# Side-chain changes in an antibody Fv against an Anaerobranca DUF2508 domain-containing protein

Target sequence: MKEILELSKQLQEAIKRRDQYELQANLVDKELFDAIYSKYLAEVEYINYIIKQAKALYDREDFHILRKKKNGRKIK

Starting Fv: VH: EVQLVESGGGLVQPGGSLRLSCAASGLFLYDPPRRWVRQAPGKGLEWVSLIFTRGSLRYADSVKGRFIISRHNSKNILYLQMNSLRAEDTAVYFCAREQSTAALDVWGQGTAVTVSA VL: DIQLTQSPSFLSASVGDRVTITCRASQGIGNYVAWYQQKPGRAPKLLIYAADRLHSGVPSRFSGSGSGTVFTLTISSLQPEDFATYYCQQGKGYDLTFGQGTKLEIK

Co-folded model of the target and the binder:
């Protein structure tokens, strides 16, 4: 339970950071863009890591908490 | 295992259009394929386009204004709409997934595009 | 654009040989370097990422090194399946560039 809630919190925060880096990348010149793009890719990889951890917990019946539905409105 | 399969290549006349697709199969995480890369016959590799997770777009100068990268709502299919094709666009086109060090860790097998009269 | 120049462009070697391929960048690219193997009619396969990290499933006879502007791929004991073309790639930004390739043939 507690482990899955923490993973859900970490996932939501990582998605928010990834999306913010994409927005920032559209607003800057090429030099700063390269630095921001590197951070964007790091968040993409971290999101994949969190999801892999959540799948490892799937067989423990707690997984449903992490599948919090975004009901057609994006959480930013 | 994640696998990528390109399709839609073929023979087309200069000035023509073609739409490439890249289908992802297997367990597909929140990291869909984001890139098209091409290889002209007997030549090296050239990146073509990039789509960010939220839909921001980037293109190589050689294709900007002619090619449109897009993604199906399910995120399992990546597209490349190629317009105003030129002989120099002749290549095998690959889609690819990119990891945090900008290395391309998953590639499709490619689809061939030939532009000639 | 960041240009990558590989040397040699062509290499002939025997099974069991140690081979080294060099990639030189026109400016500093940190450790944002990848190496690929490509066989005719096939897609490239990732070998090395972040200049010196071995990709999952790649044999340990492959290694990468370097920093700044000069990077190397080393195959410590060449096997029959290693005859292919090798490419380096920089990924400092979104505008990826690739070396011209090194074709490795059996002697």
């Amino acid at each position: 339970m507690k482990e899955i809630l923490e993973l859900s919190k970490q996932l939501q925060e990582a998605i928010k950071r990834r999306d913010q880096y994409e927005l920032q990348a559209n607003l800057v010149d090429k030099e700063l863009f390269d630095a921001i793009y590197s951070k964007y890719l790091a968040e993409v990889e971290y999101i994949n890591y969190i999801i892999k951890q959540a799948k490892a917990l799937y067989d423990r019946e707690d997984f449903h908490i992490l599948r919090k539905k975004k009901n057609g409105r994006k959480i930013k | 295992e994640v696998q990528l399969v390109e399709s839609g290549g073929g023979l087309v006349q200069p000035g023509g259009s073609l739409r490439l697709s890249c289908a992802a199969s297997g367990l597909f995480l929140y990291d869909p394929p984001r890139r098209w890369v091409r290889q002209a016959p007997g030549k090296g590799l050239e990146w073509v386009s990039l789509i960010f997770t939220r839909g921001s777009l980037r293109y190589a100068d050689s294709v900007k204004g002619r090619f449109i990268i897009s993604r199906h709502n399910s995120k399992n299919i990546l597209y490349l709409q190629m317009n105003s094709l030129r002989a120099e666009d002749t290549a095998v086109y690959f889609c690819a997934r990119e990891q945090s060090t900008a290395a391309l860790d998953v590639w499709g097998q490619g689809t061939a595009v030939t532009v000639s009269a | 654009d960041i240009q990558l120049t590989q040397s040699p462009s062509f290499l002939s070697a025997s099974v069991g040989d140690r081979v080294t391929i060099t990639c030189r960048a026109s400016q500093g690219i940190g450790n944002y370097v990848a190496w690929y193997q490509q066989k005719p009619g096939r897609a490239p396969k990732l070998l090395i990422y972040a200049a010196d990290r071995l990709h999952s499933g790649v044999p340990s006879r492959f290694s990468g090194s370097g920093s700044g502007t000069v990077f190397t791929l080393t195959i410590s004991s060449l096997q029959p399946e290693d005859f292919a073309t090798y490419y380096c790639q920089q990924g400092k930004g979104y505008d990826l560039t690739f070396g011209q390739g090194t074709k490795l043939e059996i002697k």

The site on the DUF2508 protein was helical, with acidic D19, E22, D34 and E45, aromatic F33, Y37 and Y40, and aliphatic L41, I47 and I51. Binder residues carry H: (heavy) or L: (light), target residues are unprefixed, and numbering is sequential along each chain. All structures and binding effects were computed, not measured. Each round was compared with the template, the best design up to that point.

## Round 1: H:Y30->V + H:R54->G + H:R58->G

These changes were annotated as strongly reducing predicted affinity. H:Y30 had packed on I47 and I51, H:R54 had formed a salt bridge with D19, and H:R58 had hydrogen-bonded to A25 and N26. Glycine cannot supply such side-chain bonds, and no reliable pose emerged.

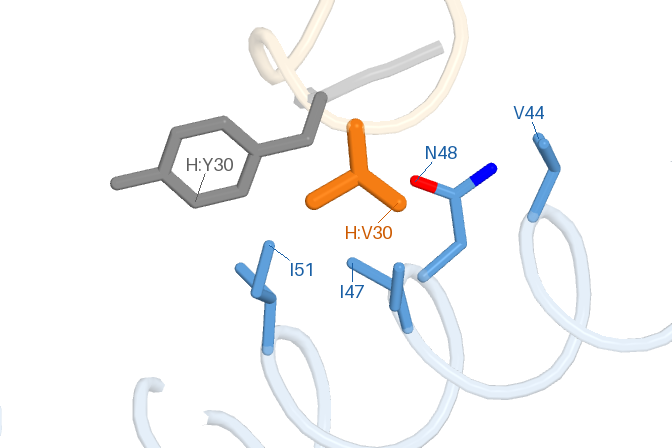
H:Y30->V on the template's pose near I47 and I51, with the old side chain gray, the new orange and target residues blue. In every panel, a dashed line is a polar contact in that particular model; the text follows the consensus of the predictions, so the two can differ.

## Round 2: H:Y30->I + H:T53->W + L:Y32->L

Swapping in these residues left a weaker predicted binder. H:T53 had hydrogen-bonded to Y40, and L:Y32 to S38. All three changes removed hydroxyls, and tryptophan added bulk, but the placement was too uncertain to assign a cause.

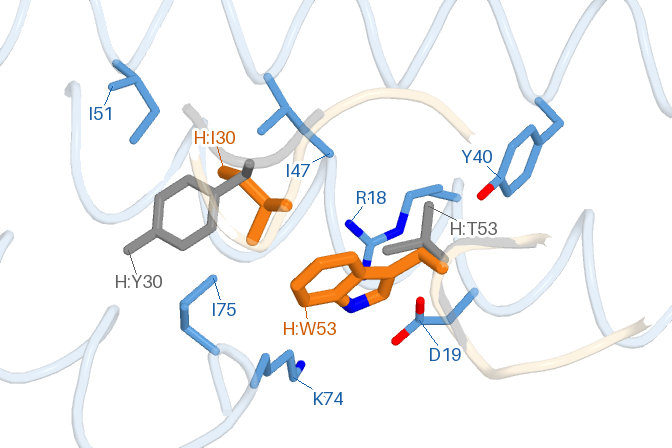
H:Y30->I and H:T53->W near R18, Y40, I47 and I51.

## Round 3: H:Y30->S + H:S56->P

By the model's reckoning, this variant bound more weakly than the template. H:S56 had hydrogen-bonded to E22 and N26, whereas proline has neither a hydroxyl nor a backbone NH to donate. The H:Y30 ring was also gone, and docking was unresolved.

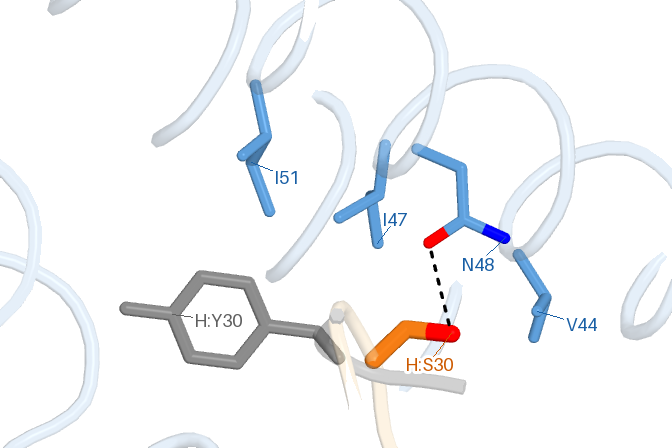
H:Y30->S near I47 and I51.

## Round 4: H:S56->L + H:S100->A

For predicted binding, this pair was beneficial. H:L56 kept the backbone bond to E22 and packed on E22, A25 and N26. H:A100 bonded to E45 through its backbone but no longer packed on L41. Broader packing may have outweighed the lost serine bonds and the lost bond from H:R58 to N26. This variant became the template.

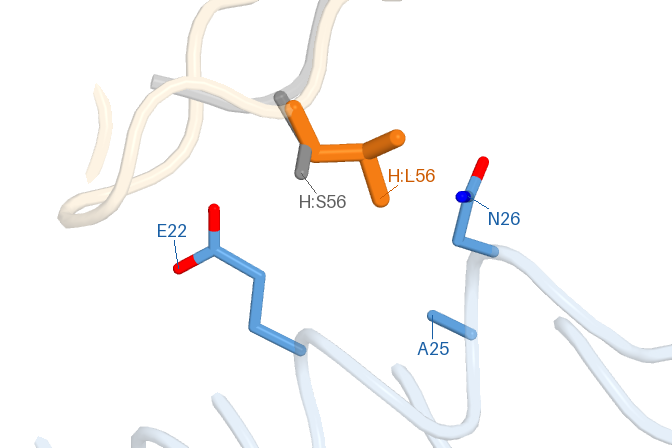
H:S56->L beside E22, A25 and N26.

## Round 5: H:Y30->Q + H:L56->K + H:A102->L

This combination was annotated as sharply lowering predicted affinity. Polar side chains replaced H:Y30, which had covered I15, I47 and I51, and the newly placed H:L56. H:A102 had only grazed L41. Lost hydrophobic packing was a plausible cause, though no dependable complex was obtained.

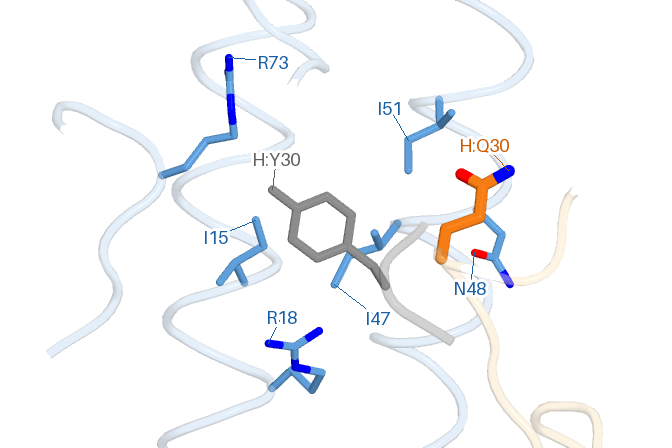
H:Y30->Q on the template's pose near I15, I47 and I51.

## Round 6: H:Y30->L + H:F52->Q + H:A102->G

Introducing these changes left a much weaker predicted binder, without a settled pose. H:F52 had lain against E22, F33, Y37 and Y40, a largely aromatic surface probably ill suited to glutamine. The simultaneous loss of the H:Y30 ring may have contributed.

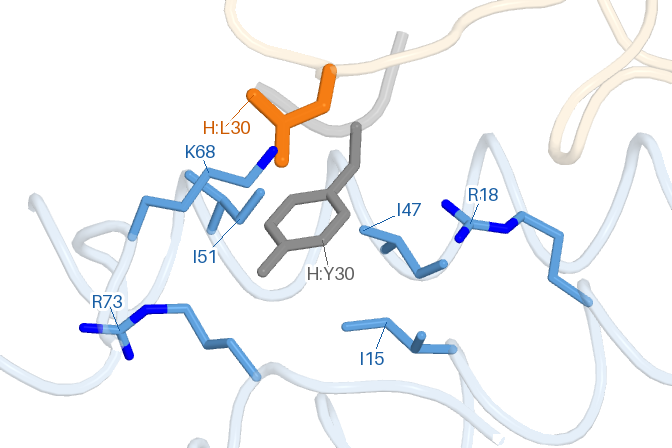
H:Y30->L on the template's pose near I15, I47 and I51.

## Round 7: H:L50->V + H:R54->N

The model judged this variant a far weaker binder than the template and could not place it reliably. H:L50 had packed on Y37, and H:R54 on D19 and E22. Both replacements were shorter, and asparagine lacked the positive charge that presumably suited those acids.

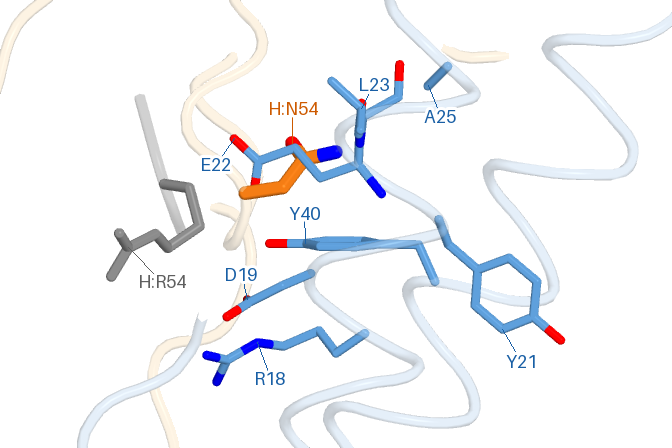
H:R54->N on the template's pose near D19 and E22.

## Round 8: H:A102->N + L:D95->Y

For modelled binding, these changes were harmful. H:N102 packed more fully on L41, but L:Y95 made no persistent contact, and H:P32 left V44. Losing the L:D95 salt bridge to K30 may have cost more than was gained by removing its repulsion with D34.

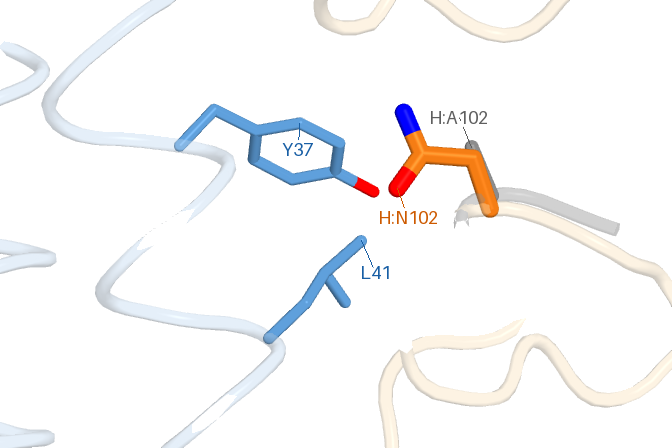
H:A102->N beside Y37 and L41.

## Round 9: H:T53->P + L:G93->S + L:Y94->A

This set was annotated as enhancing predicted affinity. L:S93 hydrogen-bonded to K30 and D34, where glycine had made little contact. L:A94 still packed on F33 and Y37 and added a backbone bond to D34. H:P53 stayed against R18 but gave up threonine's bonds to E22 and Y40.

The pose shifted: H:Y30 bonded to N48, H:D31 bonded to R18 and H:L56 reached F33, while some packing on Y37, L41 and V44 disappeared. No single change could be credited, and all three entered the template.

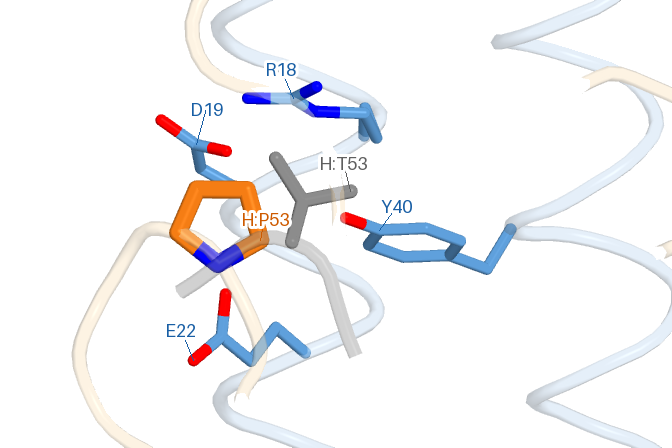
H:T53->P near R18, E22 and Y40.

## Round 10: H:F28->D + H:Y30->T + H:P32->Q

Swapping in these polar residues greatly weakened predicted binding. H:T30 held none of tyrosine's contacts with I47, N48 and I51, and H:Q99 also released N48. H:F28 and H:P32 had been marginal, so uncovering this patch seemed the likelier cause, despite H:R54 regaining its D19 salt bridge.

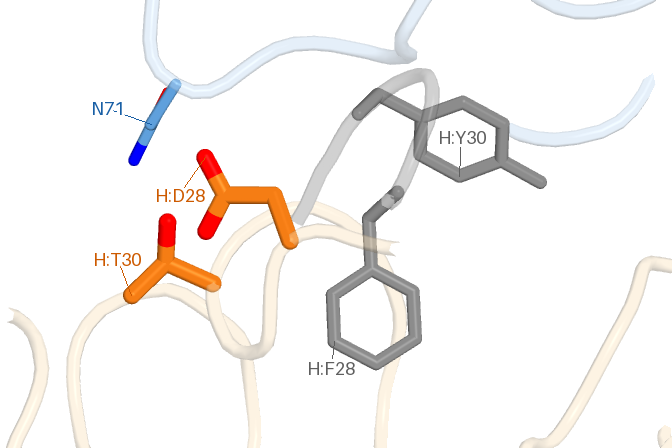
H:Y30->T and H:F28->D near N71, with the old binder laid onto the new pose.

## Round 11: H:G55->S + H:A100->I

By the model's estimate, this variant was a weaker binder than the template. H:S55 preserved the backbone bond to E22, and H:I100 packed on N48 as well as E45. These contacts did not explain the decline.

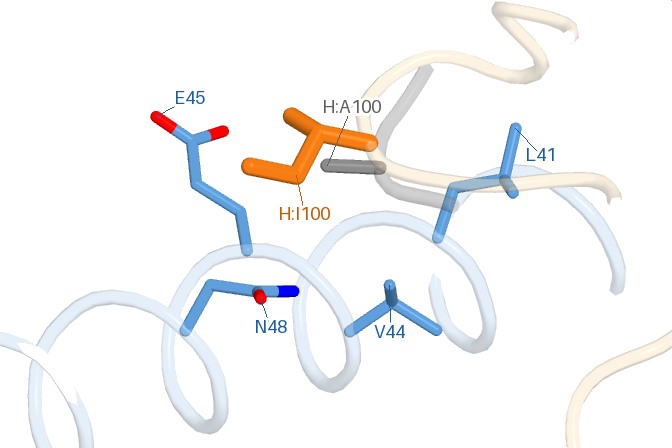
H:A100->I near E45 and N48.

## Round 12: H:L27->Y + H:L56->Y

For predicted binding, these tyrosines were very harmful. H:L27 had rested on R67 and K69, and H:L56 against E22, A25, N26 and F33. A larger ring may have crowded either site, but the pose was too doubtful to tell.

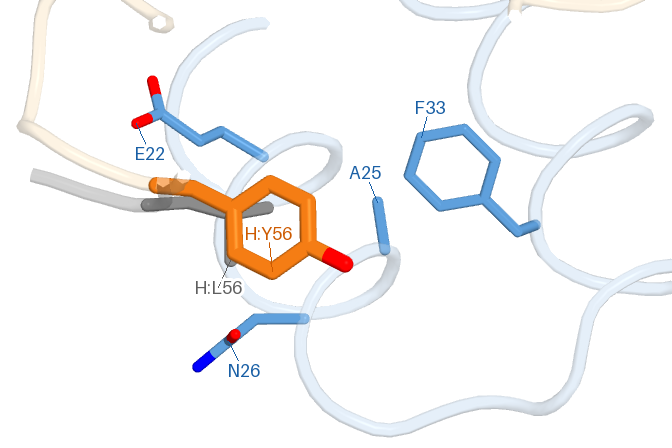
H:L56->Y near E22, A25, N26 and F33.

## Round 13: H:Y30->S + H:L56->T

This pair was annotated as reducing predicted affinity. H:S30 bonded to R18 and N48 and packed on V44 and I47, but missed I51. H:T56 added a bond to E22 while losing A25 and F33. H:D31 and H:P53 also left R18. New polar contacts apparently could not make up for the lost coverage.

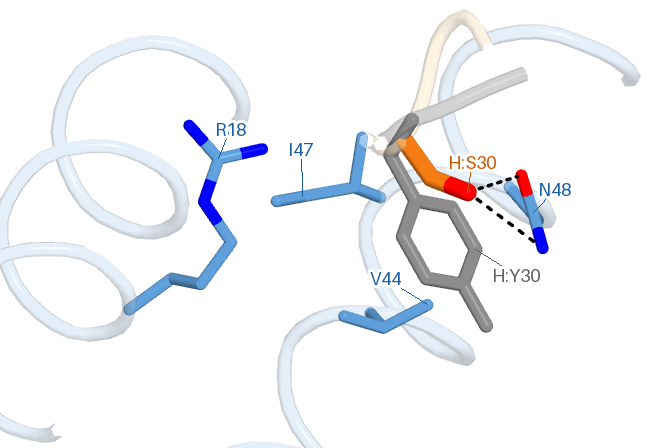
H:Y30->S near R18, V44, I47 and N48, with the old binder laid onto the new pose.

## Round 14: H:L29->Y + H:P53->Y

Installing these rings left a far weaker predicted binder. H:Y29 retained I51 and R67 and bonded to the backbone of L66 and K68, while H:Y53 still packed on R18. However, H:D31 lost R18, H:L56 lost F33 and H:Q99 lost N48, suggesting that the added bulk disturbed the wider fit.

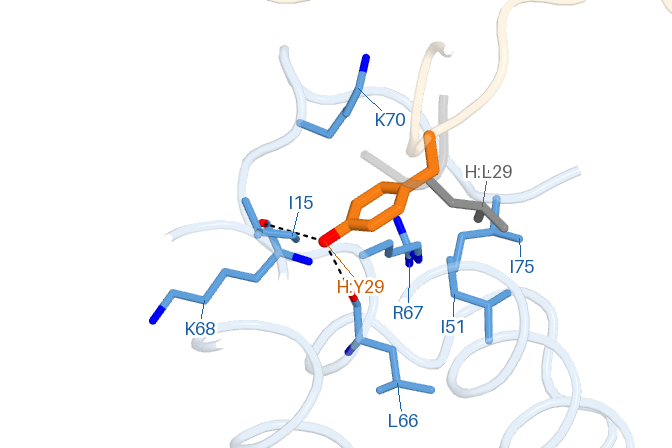
H:L29->Y near I51, L66, R67 and K68.

## Round 15: H:L27->Q + H:P33->I + H:A100->I

By the model's reckoning, this variant bound more strongly than the template, and it was carried forward. H:I33 packed on Y40 as proline had, and H:P53 now joined it. H:Q27 left R67 and K69, while H:I100 left E45 and only brushed N48. Better enclosure of Y40 may have helped, but the contacts explained little. H:I100 had also appeared in round 11, so its own effect remained unclear.

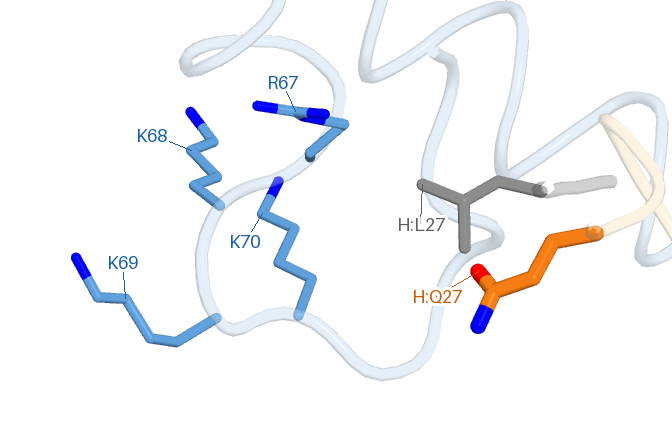
H:L27->Q near R67 and K69.

## Round 16: H:L29->I + H:L56->V + L:G91->T

For computed binding, these changes were detrimental. H:I29 kept I51 but lost I75, and H:V56 fell short of A25 and F33. L:T91, like glycine, scarcely met Y37 and L41. H:P53 also withdrew from Y40, and L:Y32 from L41, although H:A102 gained L41. The β-branched replacements seemingly lacked leucine's reach.

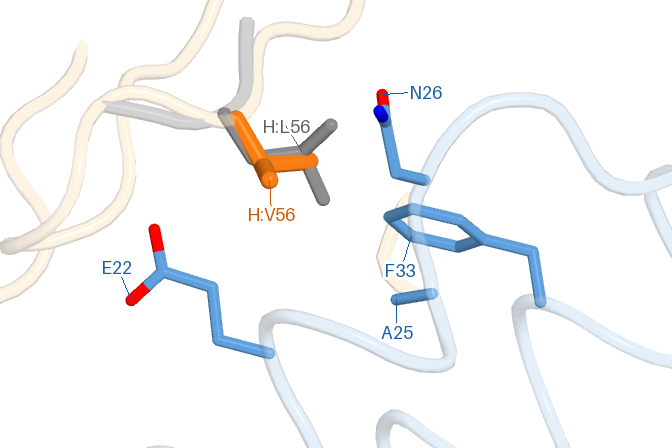
H:L56->V near E22, A25, N26 and F33.

## The final design and the target's preferences

The best design, from round 15, combined H:L27->Q + H:P33->I + H:T53->P + H:S56->L + H:S100->I + L:G93->S + L:Y94->A. It was predicted to bind far better than the starting Fv, with a confidently modelled interface.

Final Fv: VH: EVQLVESGGGLVQPGGSLRLSCAASGQFLYDPIRRWVRQAPGKGLEWVSLIFPRGLLRYADSVKGRFIISRHNSKNILYLQMNSLRAEDTAVYFCAREQITAALDVWGQGTAVTVSA VL: DIQLTQSPSFLSASVGDRVTITCRASQGIGNYVAWYQQKPGRAPKLLIYAADRLHSGVPSRFSGSGSGTVFTLTISSLQPEDFATYYCQQGKSADLTFGQGTKLEIK

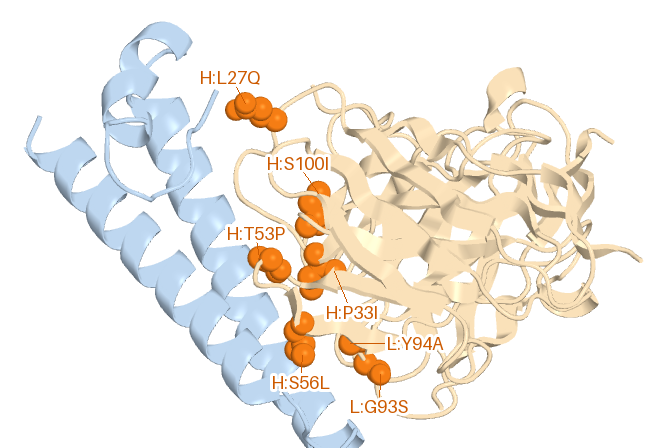
The final complex, with the target pale blue, the binder pale orange and side chains differing from the start as orange spheres.

Because changes always came in groups, preferences at single positions remained inferences. The predictions favored hydrophobic coverage: tyrosine at H:30 over I47 and I51, bonded to N48; leucine at H:29 against I51 and I75; phenylalanine at H:52 against F33 and Y40; and leucine at H:56 spanning E22 to F33. H:I33 and H:P53 completed the packing on Y40.

They also favored matched polar partners: H:R54 beside D19 and E22, H:R35 and H:E98 bonded to Y37, and L:R53 paired with E45. Around K30 and D34, small L:S93 and L:A94 supplied hydrogen bonds alongside the L:D95 salt bridge to K30.

The changes to avoid, on these predictions, were replacing H:Y30, H:F52, H:R54 or L:D95, exchanging H:L56 for a shorter, charged or aromatic residue, and placing large rings at H:53.